The starting design is a nanobody that lies against a bacterial HTH-type transcriptional regulator, making its contacts through the CDR3 loop.

Target sequence: MSNSSRRAAAARLLKSAALFAALGDGTRLEIVAKLADGSQQSITQLTAGADVTRQAITKHLHVLETAGIVQSTKRGRETLFALQPRSLEEAQRALAAIAVQWDAALGRLKTFVEE

Starting nanobody: QVQLQESGGGLVQAGGSLRLSCAASGRTSIIYAMGWFRQAPGKEREFVATITWDDGDTYYTDSVKGRFTISRDNAKNTVYLQMNSLKPDDTAVYYCAAYAYYDDGDFSEDLVVYWGQGTQVTVSS

A model of the two together, with the target as the first chain:
Amino acid sequence: MSNSSRRAAAARLLKSAALFAALGDGTRLEIVAKLADGSQQSITQLTAGADVTRQAITKHLHVLETAGIVQSTKRGRETLFALQPRSLEEAQRALAAIAVQWDAALGRLKTFVEE
Amino acid sequence: QVQLQESGGGLVQAGGSLRLSCAASGRTSIIYAMGWFRQAPGKEREFVATITWDDGDTYYTDSVKGRFTISRDNAKNTVYLQMNSLKPDDTAVYYCAAYAYYDDGDFSEDLVVYWGQGTQVTVSS
Repeated sequence: MSNSSRRAAAARLLKSAALFAALGDGTRLEIVAKLADGSQQSITQLTAGADVTRQAITKHLHVLETAGIVQSTKRGRETLFALQPRSLEEAQRALAAIAVQWDAALGRLKTFVEE
Repeated sequence: QVQLQESGGGLVQAGGSLRLSCAASGRTSIIYAMGWFRQAPGKEREFVATITWDDGDTYYTDSVKGRFTISRDNAKNTVYLQMNSLKPDDTAVYYCAAYAYYDDGDFSEDLVVYWGQGTQVTVSS
């Protein structure tokens, strides 16, 4: 892996920093998990069965939406939330680039040892 | 981010009137509704009034109905609270609040995403 490739991977991770920061919370990950099937859910639905208050869910949803992880749509008399899959795919690609670099490094070590 | 700036607070005698203003700036396109809460000394913050941004529907707590009127100027991203027939019990810090999400009929503090810094209203007897 070249130094320019390592800098590109680091740059992608830095651009994704807001996404990773937003995902760095247990309650927010539970919200993402509830939305992972592609469903659209209200604040009331996302609060049901949660260990936290509706106020906490509302604040977490705002953090996730500001980071681009969820999107909101007014449907009738309530707001529904859904995952924004493009943002999660961007974060996944950034992490995958690091994993590729690590696999290449492990491959060089393996070749050295087996000779 | 949205910033909320209140103005218009002050000292007034019982029976008098004041008009509060709250100007929103920043990414105001996300605002669904704006309103007012108040907190008297030693009490919890309570809902006063809300107006929806697009439809102009208004909601009031019972103790202010007929005395307070909430209105909006969408061009200025500003809401107003006209407070008439003021009573000593109306003495409080008044906070502007903004909602990004719609949950019809529920304007509890739980759904507020942006707050102003507050403006003091004092009603002397």

Residues are numbered sequentially along each chain, not by an antibody scheme. All structures and effects on binding are computed, not measured.

The binder's Y101 sits among target residues I43, H62, E65, S72, T79 and F81. Nearby, its L111 rests on the target's I43 and T58, and its V113 and Y114 meet H62. Binder residues D103, D106, S108 and D110 gather around the target's R54, while the backbones of Y102 and D104 pair with the target's T79 and R77. Each mutant is made from the best design so far, the reference, and replaces it only by improving on it.

## Y101→S

The binder's Y101 packs broadly and hydrogen-bonds to the target's H62 and E65. With serine in its place, the model finds the mutant far less likely to bind. No reliable pose emerges, but serine is probably too short to cover the same surface or reach those partners.

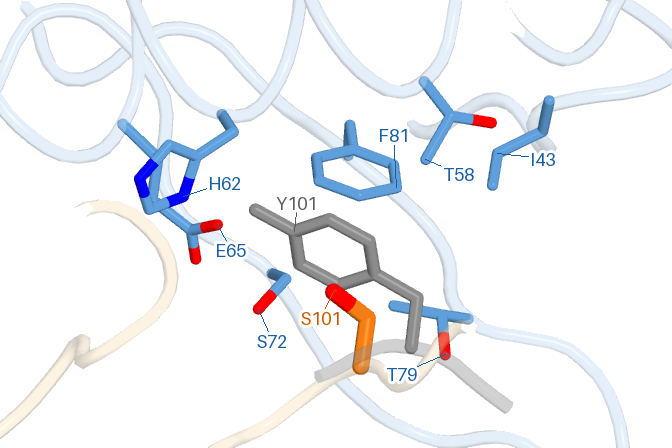
Y101→S near target residues I43, H62, E65 and F81, with the old side chain gray, the new one orange and the target's residues blue. Here and below, any dashes link polar atoms that lie close in one sampled model; a bond that most other predictions lack is treated as absent in the text.

## L111→N/V113→L

Binder L111 touches the target's I43 and T58, and V113 touches H62. Replacing both makes predicted binding far less likely and leaves the pose uncertain. A polar amide may suit the surface of I43 poorly, though the two substitutions cannot be separated here.

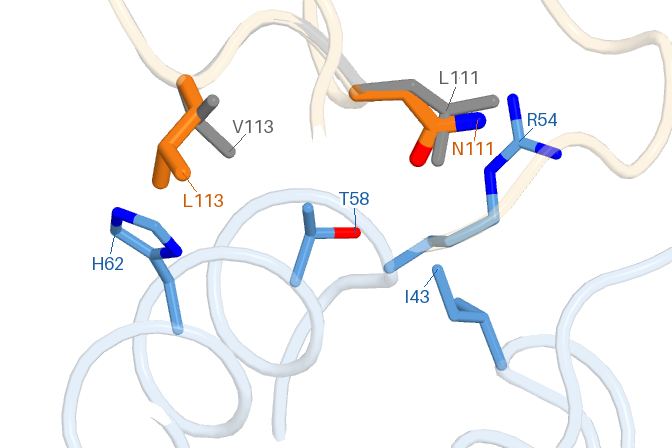
L111→N/V113→L laid onto the reference pose, with target residues I43, R54, T58 and H62.

## L111→I

Here the leucine against target I43 and T58 becomes its isomer. By the model, the mutant is about as likely to bind as the reference, so leucine stays. Isoleucine keeps both contacts, and binder Y101 gains one with T58. The site seems to tolerate different branching when size and hydrophobicity are preserved.

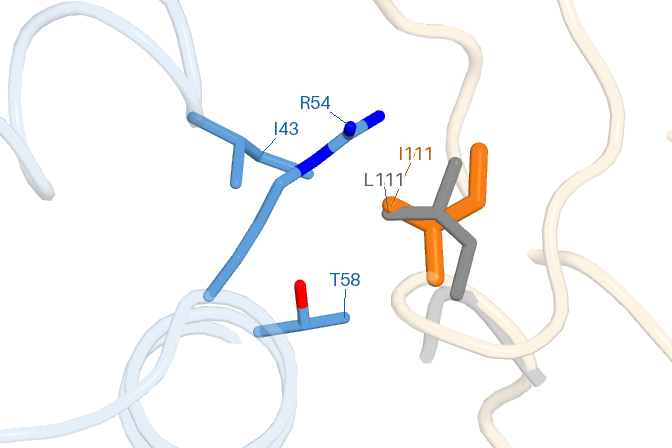
L111→I beside target residues I43, R54 and T58.

## D106→Y

The binder's D106 forms a salt bridge with the target's R54. Tyrosine leaves the design less likely to bind in the model. Its contacts cannot be assigned with confidence, but the loss of a negative charge beside the arginine is a plausible cause.

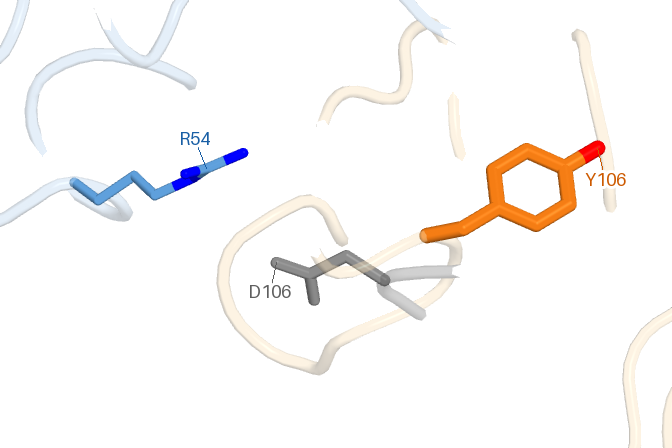
D106→Y beside the target's R54.

## L111→V

Valine shortens the binder side chain that rests on target I43 and T58. The computed result is a mutant far less likely to bind, with no dependable pose. Since isoleucine is also β-branched and is tolerated, the likely problem is reach: hydrophobicity alone does not appear to suffice.

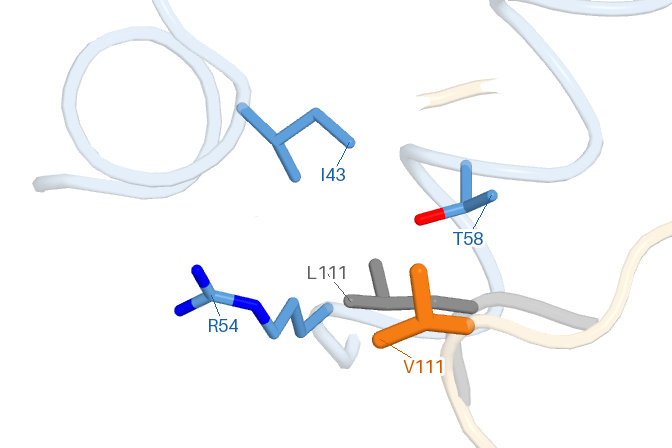
L111→V with target residues I43, R54 and T58.

## D110→Q

Binder D110 makes a salt bridge with the target's R54 and lies against Q55. The model judges the glutamine mutant less likely to bind and cannot place it firmly. Glutamine can still form hydrogen bonds, which suggests that aspartate's charge or shorter length matters.

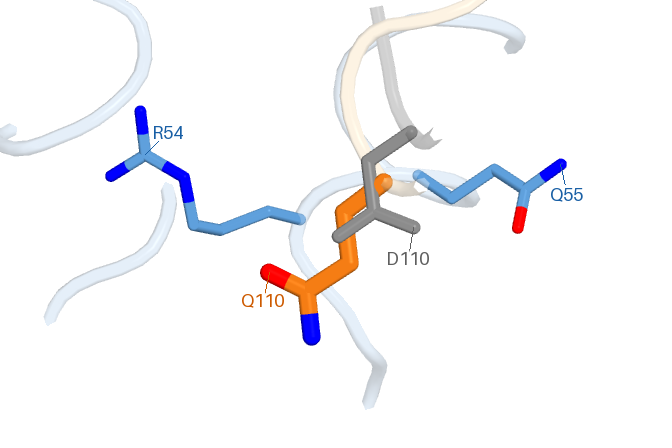
D110→Q near the target's R54 and Q55.

## Y102→A/D110→L

The binder's Y102 leans on target R77 and bonds to T79 through its backbone, while D110 meets R54 and Q55. Binding is predicted to be less likely for this double mutant, whose pose is unresolved. Losing the salt bridge could be enough to explain the result, so the value of the tyrosine ring remains open.

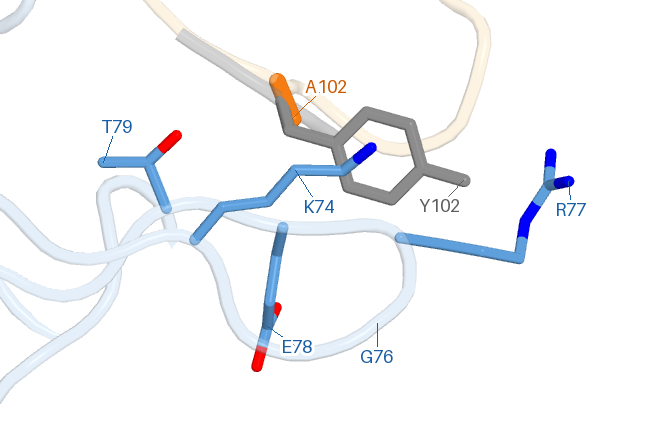
Y102→A with target residues K74, R77, E78 and T79.

## D104→W

Binder D104 holds the target's R77 by both a salt bridge and a backbone hydrogen bond. Tryptophan leaves the modelled likelihood of binding essentially unchanged and is not carried forward. It keeps the backbone bond, packs against target R77 and E78, and hydrogen-bonds to E78; binder D110 also adds contacts with target R54 and T58. Either these offset the lost salt bridge, or that bridge contributes little.

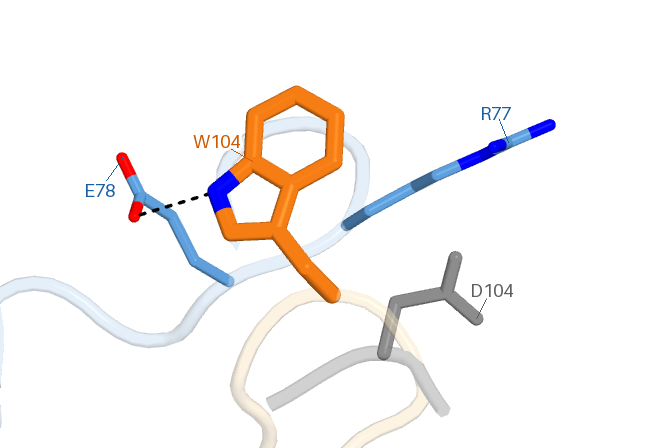
D104→W beside the target's R77 and E78.

## A100→P

The binder's A100 has no lasting contact with the target. With proline, the model rates the design more likely to bind, and it becomes the reference. P100 rests against the target's H62. Its ring also restricts the backbone, which may help hold the neighbouring Y101 in position.

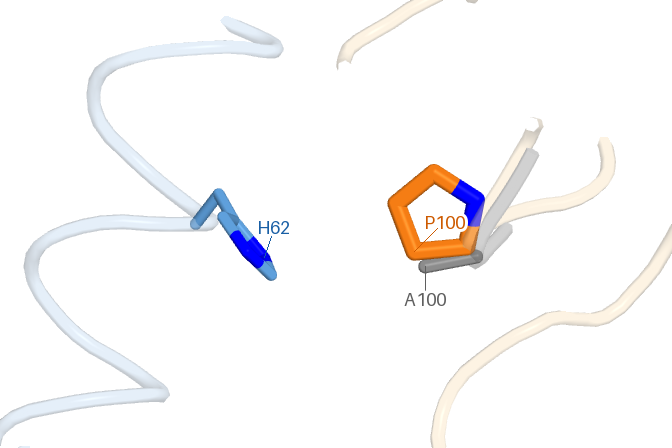
A100→P next to the target's H62.

## P100→T/D110→V

This mutant replaces both the new proline on target H62 and the aspartate that meets R54 and Q55. It is far less likely to bind, by the model, and has no well-defined pose. Giving up the proline ring and a salt bridge together probably compounds the cost, though their shares are unknown.

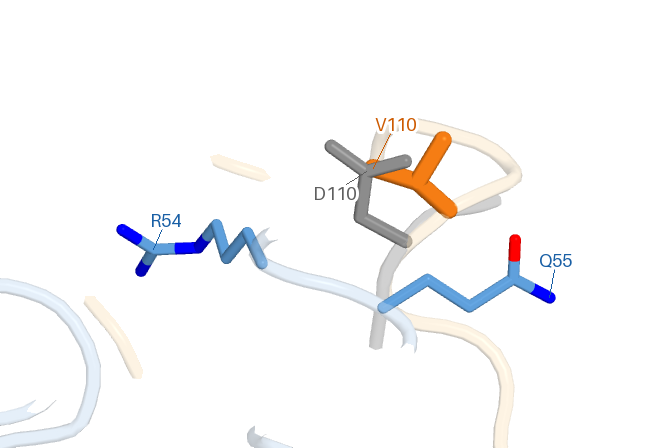
D110→V with target residues R54 and Q55.

## I30→T

I30, in the binder's CDR1, only grazes the target's H62. Threonine makes predicted binding neither more nor less likely, and isoleucine is retained. T30 has no persistent target contact, consistent with a position at the margin of the interface.

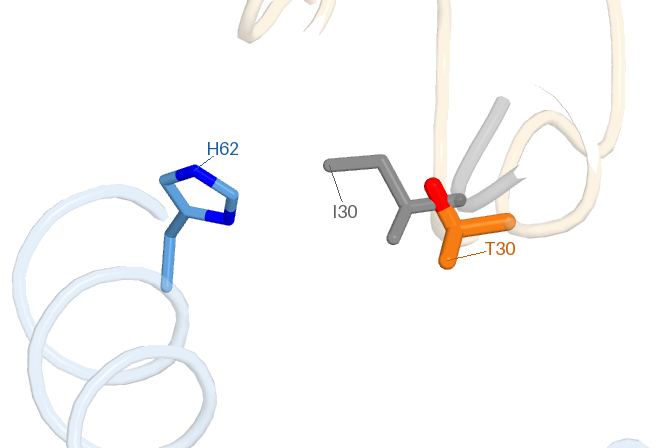
I30→T and the target's H62.

## Y101→H

In the reference, binder Y101 contacts target I43, H62, E65, T79 and F81, with hydrogen bonds to H62 and E65. Histidine makes binding far less likely in the model, and no trustworthy pose results. Taken with the serine mutant, this suggests that a smaller polar side chain, even an aromatic one, cannot match tyrosine's surface and reach.

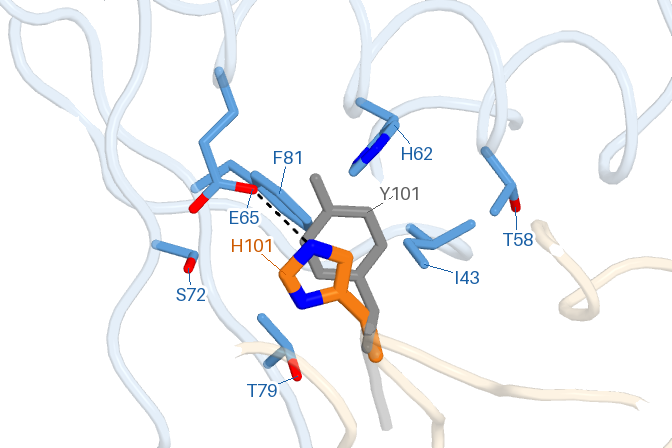
Y101→H among target residues I43, H62, E65, T79 and F81.

## D104→S

Serine removes the binder carboxylate that pairs with the target's R77. The mutant is predicted to be more likely to bind, and S104 joins P100 in the reference. The backbone bond to R77 survives without the salt bridge. Binder D103 now touches target I43 and hydrogen-bonds to the backbone of T44, and binder Q1 bonds to target T66. Because tryptophan also removes the charge but brings no gain, serine's small size may be what lets the loop settle.

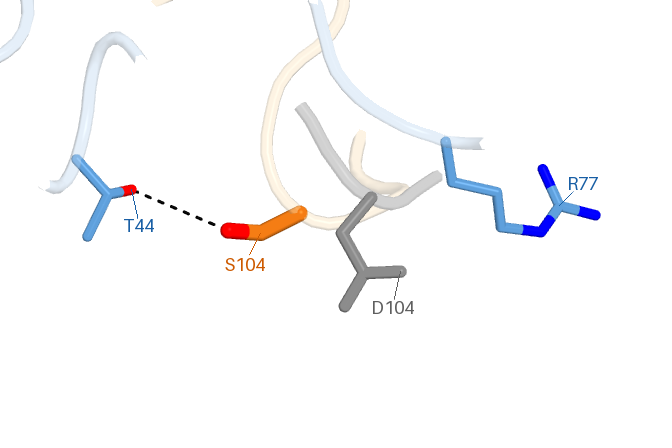
D104→S with the target's T44 and R77.

## D54→S/Y102→I

The binder's D54, in CDR2, makes no stable target contact; its Y102 lies against target R77 and E78 and bonds to T79 through the backbone. Together the substitutions raise the modelled likelihood of binding, and both enter the reference. I102 keeps the tyrosine's contacts and S54 gains none, so the contacts do not explain the improvement. Isoleucine may favor the extended backbone that pairs with T79, but neither substitution is tested alone.

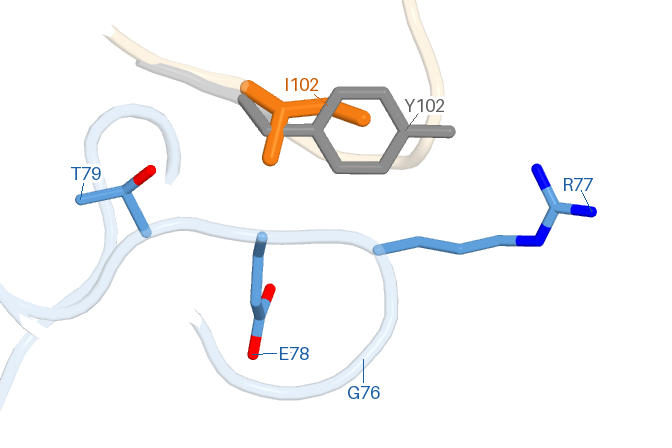
Y102→I beside target residues R77, E78 and T79.

## L111→E/V113→A

Binder L111 now packs against the target's I43 and R54, and V113 against H62. For this pair the model finds binding far less likely and offers no secure pose. Glutamate could in principle pair with R54, but a charge beside I43, reduced packing on H62, or both, probably outweigh any such benefit.

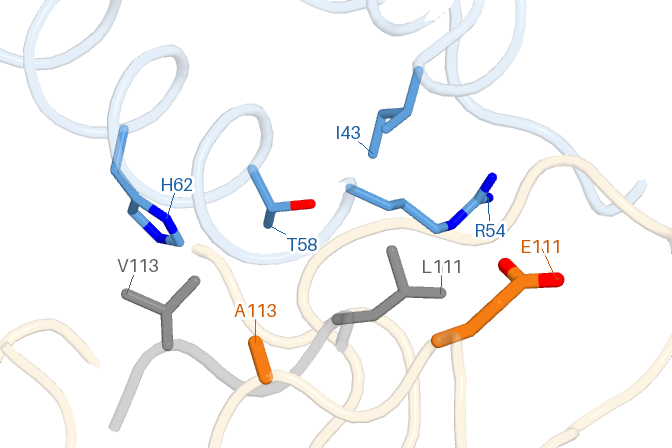
L111→E/V113→A with target residues I43, R54, T58 and H62.

## D106→K

Lysine reverses the charge of a binder residue that forms a salt bridge with target R54. The mutant comes out less likely to bind by the model, and aspartate stays. K106 makes no steady contact with the target. As with tyrosine here, the missing salt bridge is the simplest explanation.

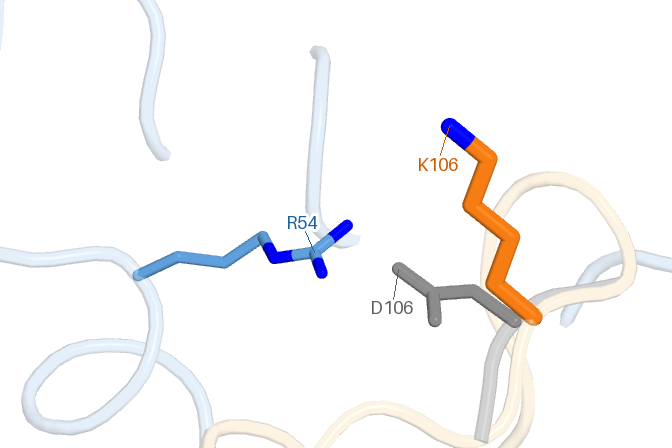
D106→K near the target's R54.

## The final design and its interface

The best design carries D54→S/A100→P/Y102→I/D104→S and is, by the model, far more likely to bind than the starting nanobody.

Final sequence: QVQLQESGGGLVQAGGSLRLSCAASGRTSIIYAMGWFRQAPGKEREFVATITWSDGDTYYTDSVKGRFTISRDNAKNTVYLQMNSLKPDDTAVYYCAAYPYIDSGDFSEDLVVYWGQGTQVTVSS

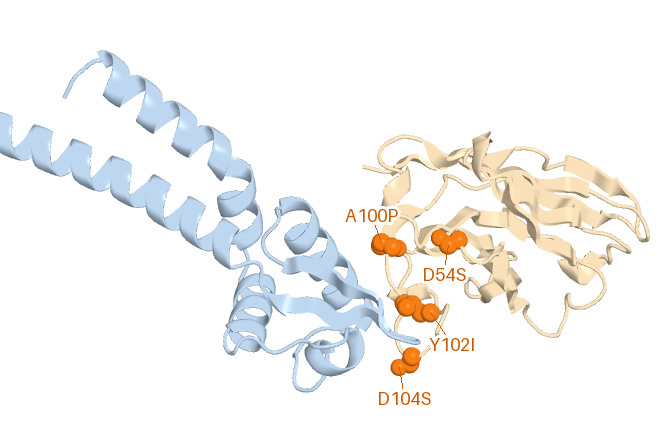
The final complex, with the target pale blue, the binder pale orange and the side chains that differ from the start as orange spheres.

The predictions favor a binder whose CDR3 serves three parts of this target. The surface around the target's I43 and H62 calls for close packing: tyrosine at binder position 101, which also bonds to H62 and E65, proline at 100, and leucine or isoleucine at 111. Binder V113 and Y114 add to the cover on H62, though neither is tested alone.

The target's R54 calls for negative charge. The predictions favor keeping aspartate at binder positions 106 and 110, alongside the untested D103 and S108.

Along the target's R77 to T79, backbone hydrogen bonds from binder positions 102, 104 and 105 appear to matter more than large or charged side chains. Serine is favored at 104, and isoleucine is accommodated at 102, at least together with S54.

The changes to avoid, by these predictions, are shrinking Y101, placing a shorter, polar or charged side chain at 111, and neutralizing or reversing the charges that face R54.